The target is GreA from Actinomycetota, a transcription elongation factor that helps rescue backtracked RNA polymerase. The site is a patch of strands, loops and adjoining helix that offers both hydrophobic side chains and exposed backbone to a 90-residue minibinder.

Target sequence: MEPSHLSTAASDRLKEELEERSGPRRLMITERIEIARELGDLKENADYHAAKDEQGLNEARVRQIKAILLDAVIVDSATGDVAGPGTIVELRYAGSDETTKYLLGSIEERNDELDVLSTSSPLGLALNGKGPGETVEYRTPAKKTLTVEIISVSSAG

Starting binder: MRRLSEEELRRLYRRLRLYVEGVTSEPAPPGLEVRITDEENDAISALFRRKLGPEGRPLAPAQFPFTFPASSPEEKEEVLELLRQAREAQ

Modelled complex:
């Protein structure tokens, strides 16, 4: 499995989620299961089945987070002027006056406001280590060479 | 013939744009690739511009042809339907 490149902020969020799901959430779900068992026929007990479903989802996420953190390469973008995991990059494509913002990282960097630019994508590889004012060429999967200017770089977190 | 909703068009536009611009790197499952010719790319770009307005800026031109890695059989069928609708709009 490929190692994930995570910002410090994303790593911290995953660690916090792991603690919550492995501690209080697990305990709450276990309590709900025990209470539901005391109410009778388990096959027709909606609270029992809902709690068991939640238990399964919770434990699957716990395993997922542990696997991510075990293999993760933590990258700190502390300077804020250099494109890398955990940064927001604003780009202008050659031939356009409009800009586009991406969150550079892996899917675990996601937020609701910005598309994620994969660090392993053609554009992500070309941008890594570059800063505002630099122009970058890269080859797309469609066999086209595109040119972008980095307008700004900021920290997501 | 099933027509794509505006929501489906917007989602497909985003998926195609991100791929064509080299933003995503997820591999396709085997058998879910769709070849798109230069003419088809022009046609779907025109359809996106008409249906989505300013948000539907033209896809970066592919040289010819390019292959889109659909993520599921459902998405593959949606892309094939997009191509059909774009041809009809010509």
């Amino acid at each position: 499995m490929e190692p994930s490149h995570l910002s410090t902020a994303a790593s911290d969020r995953l660690k916090e989620e792991l603690e919550e799901r492995s501690g209080p959430r697990r305990l709450m779900i276990t309590e709900r299961i025990e209470i539901a068992r005391e109410l009778g026929d388990l096959k027709e007990n909606a609270d029992y089945h809902a709690a068991k479903d939640e238990q399964g989802l919770n434990e699957a996420r716990v395993r997922q987070i542990k696997a991510i953190l075990l293999d993760a390469v933590i990258v700190d973008s502390a300077t804020g002027d250099v494109a890398g995991p955990g940064t927001i990059v604003e780009l202008r494509y050659a031939g356009s006056d409009e800009t586009t913002k991406y969150l550079l990282g892996s899917i675990e960097e996601r937020n609701d406001e910005l598309d994620v630019l994969s660090t392993s994508s053609p554009l992500g590889l070309a941008l890594n280590g570059k800063g505002p004012g630099e122009t970058v060429e890269y080859r797309t999967p469609a066999k086209k060479t595109l040119t972008v200017e980095i307008i700004s770089v900021s920290s997501a977190g | 013939m099933r027509r794509l909703s505006e929501e489906e068009l917007r989602r497909l536009y985003r998926r195609l744009r991100l791929y064509v611009e080299g933003v995503t790197s997820e591999p396709a499952p085997p058998g879910l690739e769709v070849r798109i010719t230069d003419e088809e790319n022009d046609a779907i770009s025109a359809l996106f511009r008409r249906k989505l307005g300013p948000e539907g800026r033209p896809l970066a031109p592919a040289q010819f042809p390019f292959t889109f890695p659909a993520s599921s059989p459902e998405e593959k069928e949606e892309v094939l339907e997009l191509l059909r609708q774009a041809r009809e709009a010509q």

All structures here are computed models, and all binding outcomes are predictions rather than measurements.

At the start, the binder's first helix makes salt bridges from R14 and R17 to target D115, while its L18 rests against D115 and its Y19 against target P141. Binder residues 21 to 25 lead out of that helix into a loop that hydrogen-bonds to the target, and binder R57 reaches target T100. Each step mutates the template, meaning the best design so far, and is compared with it.

## Step 1: E21Q

The calculations indicate that E21Q is about neutral toward complex formation, so the template stays. Binder E21 lies against target Y93 and hydrogen-bonds to Y102 and, through backbone, to Y138. Glutamine keeps only the Y138 bond, while binder F64 picks up target A142. Either the lost contacts contribute little or the new one compensates.

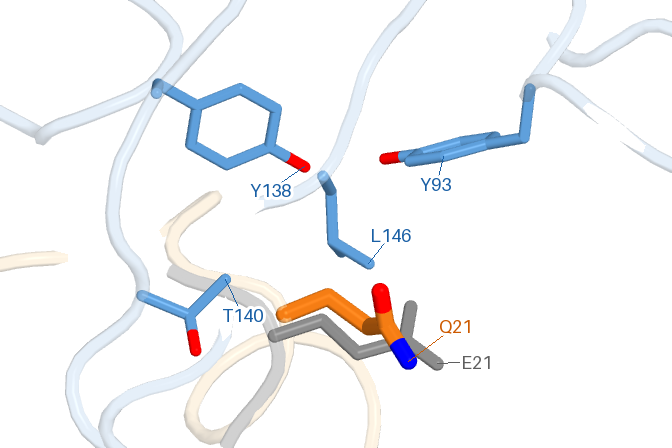
E21Q near target Y93, Y138 and T140, with the old side chain gray, the new one orange and target residues blue. Only one of the repeated predictions is pictured each time, with dashes for its possible hydrogen bonds; only those that persist from model to model count as bonds in the text.

## Step 2: G22A/Q63V

The G22A/Q63V variant is predicted to associate less readily than the template and is dropped. Binder G22 makes backbone hydrogen bonds to target S121 and L123, whereas Q63 has no regular partner. The variant has no reliable pose to inspect. Crowding at 22 is the likelier cause, but the mutations are not separated.

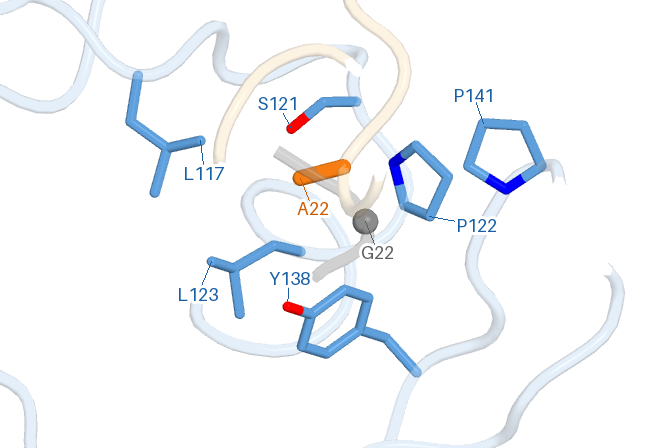
G22A beside target S121, P122 and L123.

## Step 3: A62F/Q63D

When it comes to A62F/Q63D, predicted binding stays about where it was, and neither mutation is kept. Neither original residue holds a lasting contact, and afterward F62 only grazes target A142 while D63 remains free. The binder shifts: its R14 settles against target D115 and its S71 meets target Q64 and I107, but its Y19 leaves P141. These changes seem to cancel.

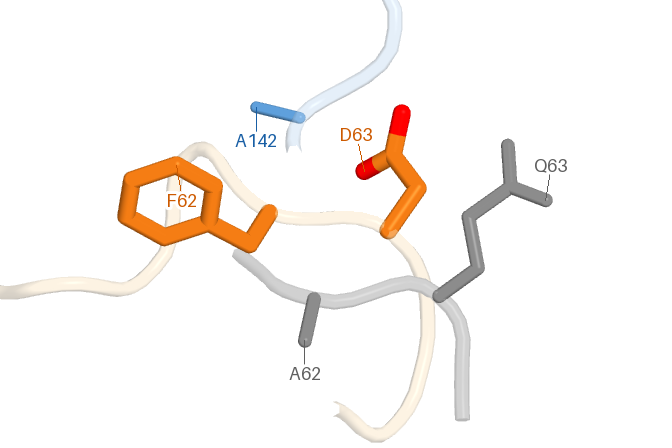
A62F/Q63D with target A142.

## Step 4: V23E

When V23E is introduced into the template, modeled binding weakens, so valine stays. Binder V23 nestles against target Y102 and L117 while its backbone bonds to S118 and S121. With glutamate, the binder cannot be placed with confidence. A carboxylate is costly to strip of water, which probably makes it a poor match for this hydrophobic spot.

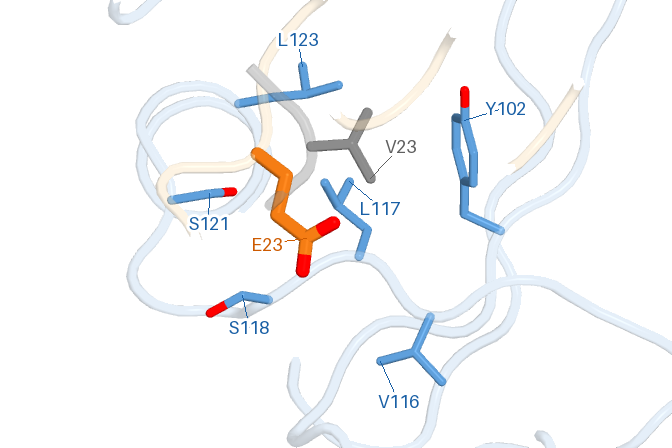
V23E among target Y102, L117, S118 and S121.

## Step 5: G22M

The G22M variant is expected to lose affinity and is set aside. No dependable pose emerges, but this time the change at binder G22 stands alone. Glycine fits tight spaces and allows backbone angles that other residues resist. Either property could be what lets this turn bond to target S121 and L123.

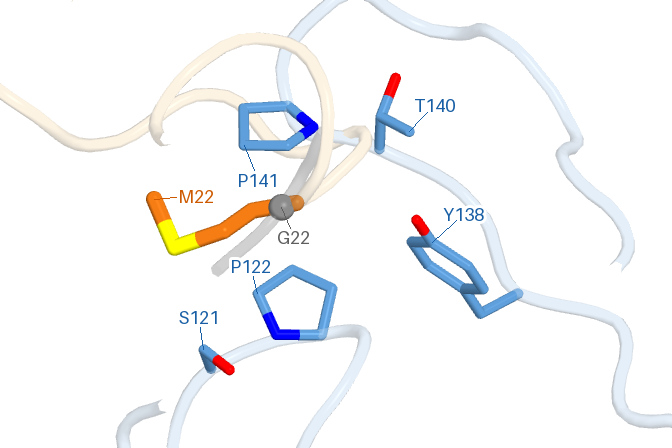
G22M overlaid on the template's pose, near target S121, P122 and Y138.

## Step 6: R14H/G22F

The thing to know about R14H/G22F is that it weakens the predicted interaction, leaving the template in place. Histidine is shorter than arginine and mostly uncharged, so it is unlikely to preserve the salt bridge to target D115. Phenylalanine puts a large ring into the glycine turn. Both could hurt, and no trustworthy pose tells them apart.

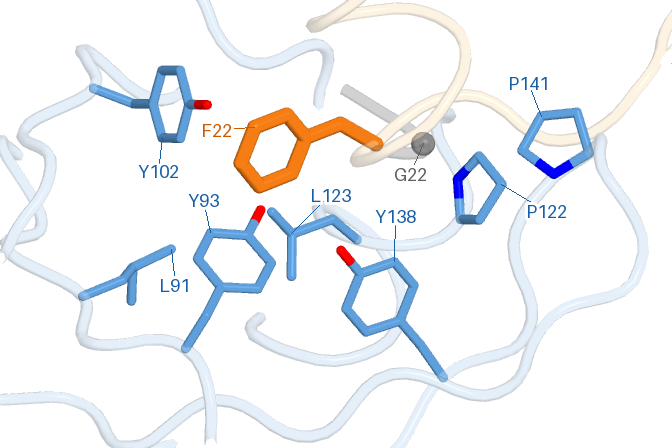
G22F overlaid on the template's pose, near target Y93, Y102, L123 and Y138.

## Step 7: V23Y

By calculation, V23Y disfavors complex formation, and it is not kept. Valine's fit against target Y102 and L117 gives way to an uncertain pose. Tyrosine has plenty of nonpolar surface, so the result suggests that size and shape matter here too.

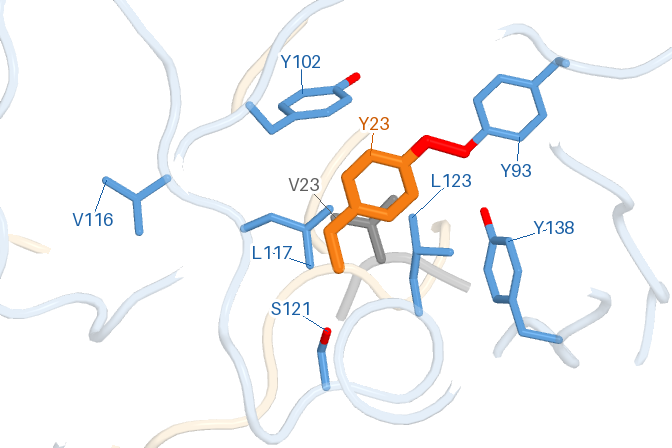
V23Y among target Y93, Y102 and L117.

## Step 8: F64E

The F64E variant associates more readily in the models and becomes the template. Binder F64 has no consistent contact in the old template, whereas E64 lies against target K143. An acidic residue plausibly suits this lysine-bearing stretch better than an unpartnered aromatic ring, although the model shows packing and no salt bridge.

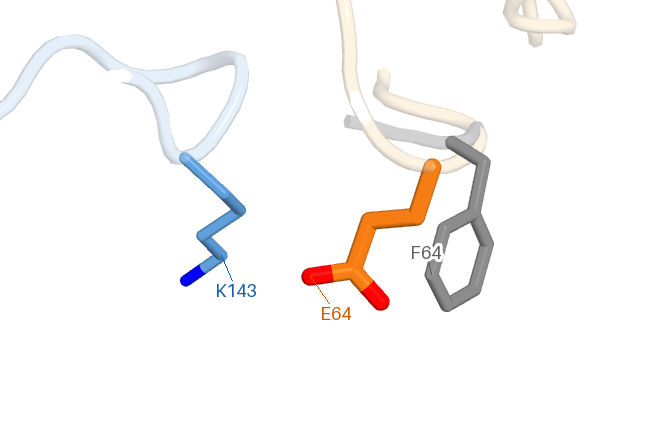
F64E beside target K143.

## Step 9: S25H/P61R

With S25H/P61R, computed binding gets worse, so both are discarded. Binder S25 hydrogen-bonds to target S118 and S120 and touches S121. Histidine rests against S120 and S121 but makes neither bond. Binder P61 brushes target A142 and K144, and arginine brushes only K144. The lost hydrogen bonds could explain the result, as could a positive charge near a lysine.

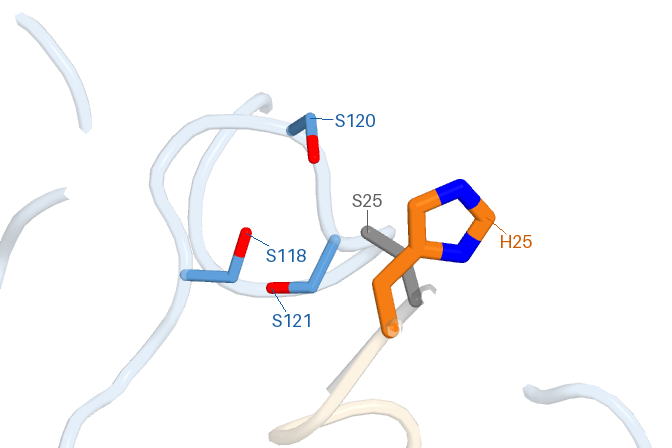
S25H with target S118, S120 and S121.

## Step 10: V23T/A62P

Putting V23T/A62P into the template greatly weakens predicted binding, and the pair is rejected. No convincing pose remains. Threonine has nearly valine's shape but would bring a hydroxyl to target Y102 and L117. Proline replaces an alanine that only skims target A142, yet it could distort the binder loop. Either or both may be responsible.

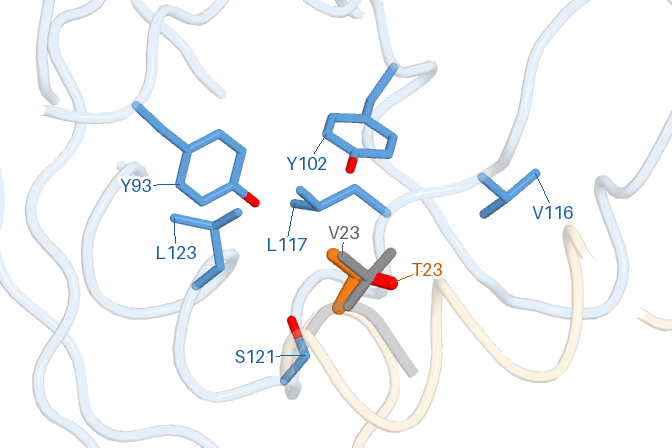
V23T near target Y102, L117 and S121.

## Step 11: D38P/F66Y

The D38P/F66Y variant is predicted to gain a great deal of affinity and takes over as the template. Position 38, in the binder's second helix, has no persistent target contact before or after. Position 66, in its second strand, sits against target A142 with either ring. The new contact is a backbone-to-backbone hydrogen bond from binder E64 to A142. The loop may be better seated, but the contacts explain neither the size of the gain nor which mutation supplies it.

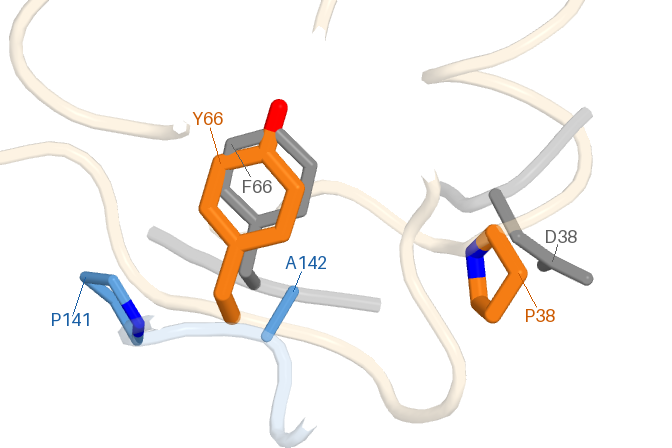
D38P/F66Y, with target P141 and A142.

## Step 12: G22F/Q63E

The main point about G22F/Q63E is that it sharply weakens the modeled interaction, so it goes no further. In the template, binder Q63 now shares a backbone hydrogen bond with target A142 and leans on K144, while G22 still bonds to target S121 and L123. As with every earlier replacement of that glycine, the pose becomes unreliable, making G22F the main suspect.

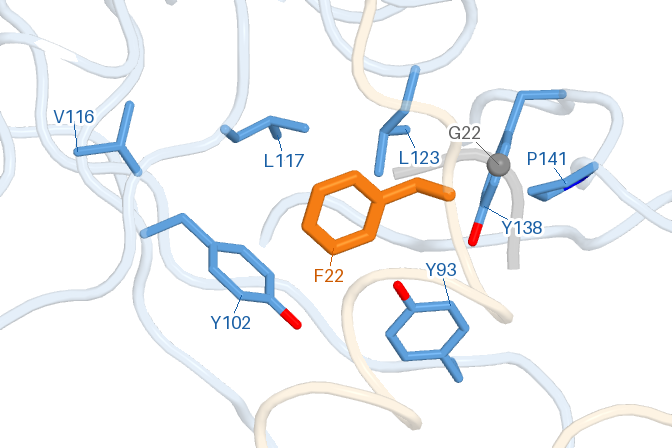
G22F among target Y93, Y102, L123 and Y138.

## Step 13: L18R/V20W

The calculations have L18R/V20W strongly disfavoring complex formation, and the template is unchanged. Both positions are in the binder's first helix, where L18 lies against target Y102 and D115 and V20 just reaches T140 and P141. Arginine may spoil leucine's packing despite the nearby acid, and tryptophan may not fit. With no credible pose, both ideas remain guesses.

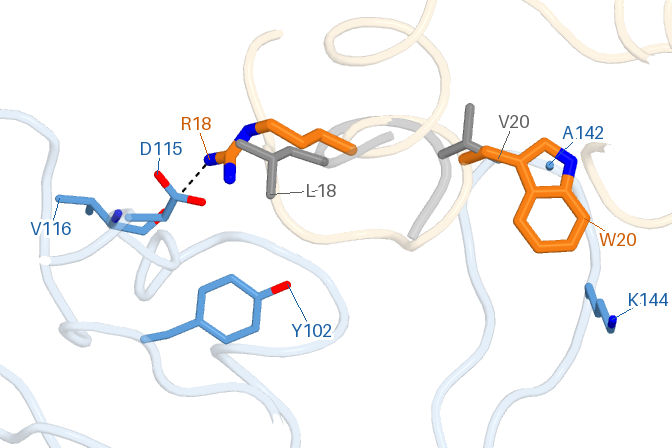
L18R/V20W with target Y102, D115, A142 and K144.

## Step 14: A60V/Q63E

The A60V/Q63E variant is expected to associate more readily and is adopted as the template. Binder A60 hardly reaches target L146, but the larger valine packs against both L146 and K144. Binder E63 keeps glutamine's contacts with target A142 and K144, adding packing on K143 and a salt bridge to K144.

Elsewhere, binder R57 pairs with target E98 and binder E21 lies against Y93, while binder P61 eases away from K144. Better packing and charge pairing may both contribute. Seeing Q63E in a favored variant also points back to G22F in step 12.

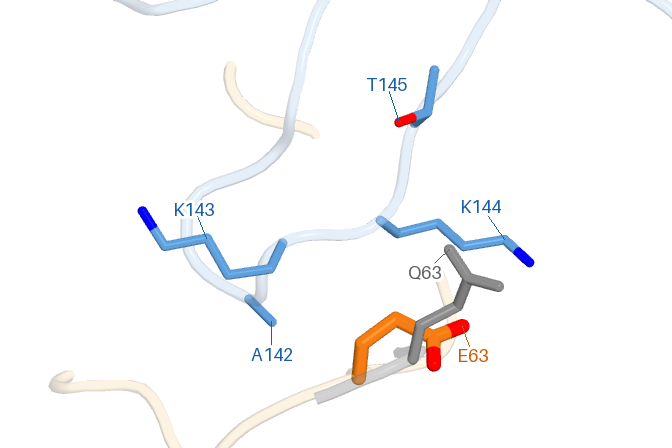
Q63E beside target A142, K143 and K144.

## Step 15: V23A/E64N

As for V23A/E64N, predicted binding gets worse and the pair is dropped. Binder A23 keeps the backbone bonds to target S118 and S121 but no longer reaches Y102 or L117. N64 retains glutamate's contacts with target A142 and K143, without the charge. Binder E21, V60 and E63 also lose contacts with target Y93, K144 and A142, respectively. Underfilling at 23 is a likely cause, though the missing charge may matter too.

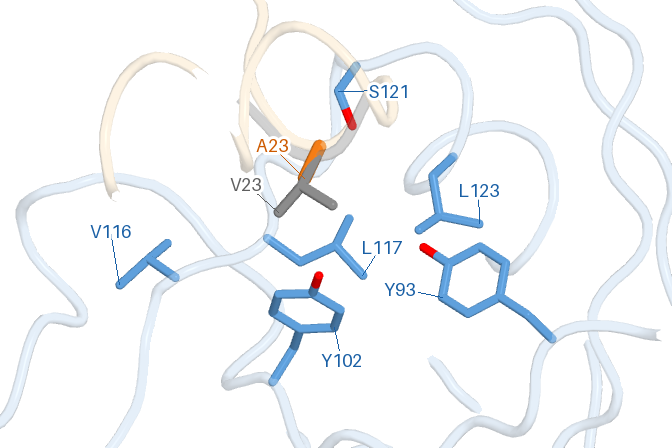
V23A facing target Y102, L117 and S121.

## Step 16: E26K

Introducing E26K leaves computed binding essentially unchanged, so the template keeps glutamate. This binder loop residue only brushes target I107, and lysine finds no steady partner. Such a peripheral position probably explains why the charge can be reversed.

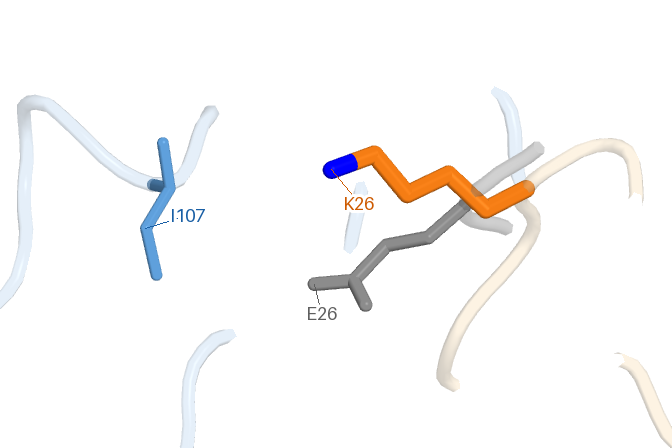
E26K near target I107.

## Step 17: P61Y

The P61Y variant is predicted to keep about the template's affinity and is not carried forward. Proline and tyrosine both make only glancing contact from this binder loop to target K144, so the aromatic ring apparently finds nothing more to hold.

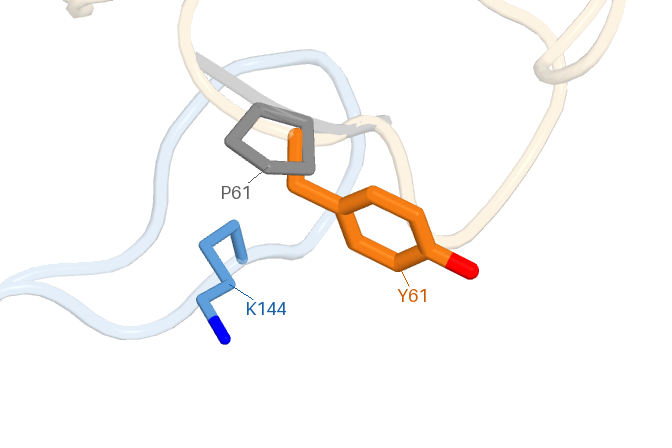
P61Y near target K144.

## The best design and what the target wants

The best design overall is the template from step 14, carrying D38P/A60V/Q63E/F64E/F66Y. It is predicted to bind far better than the start, and its interface is modeled with confidence.

Final binder: MRRLSEEELRRLYRRLRLYVEGVTSEPAPPGLEVRITPEENDAISALFRRKLGPEGRPLVPAEEPYTFPASSPEEKEEVLELLRQAREAQ

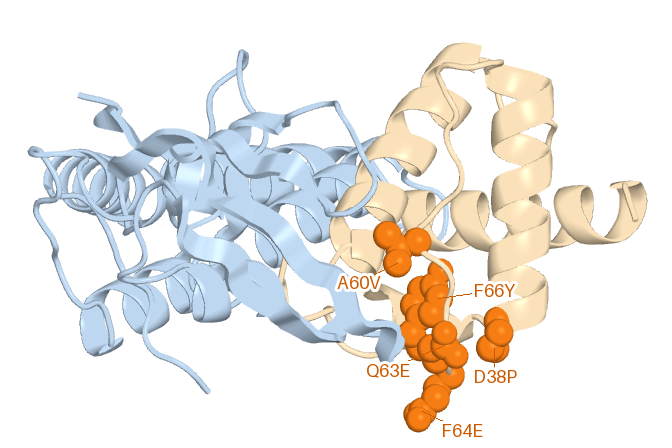
The final complex, with the target pale blue, the binder pale orange and side chains that differ from the start as orange spheres.

The predictions favor a binder that holds two neighboring patches. At the first, glycine at binder 22 and valine at 23 present backbone to target S118, S121 and L123, with valine's compact hydrophobic side chain against Y102 and L117. Around them, the best design retains binder R14 and R17 for target D115, L18 and Y19 for packing, and a small serine at 25, though none of these is tested alone.

At the second patch, target A142 to L146, the predictions favor acidic residues at binder 63 and 64 beside the lysines, valine at 60, and tyrosine at 66 together with proline at 38, away from the interface. Of these mutations, only F64E earns credit on its own.

The models argue against any side chain at binder 22 and against charge or bulk at 23, and they suggest avoiding smaller or polar residues there too. The L18R/V20W and S25H/P61R pairs are also disfavored. E21Q, E26K and P61Y are tolerated but bring no predicted gain.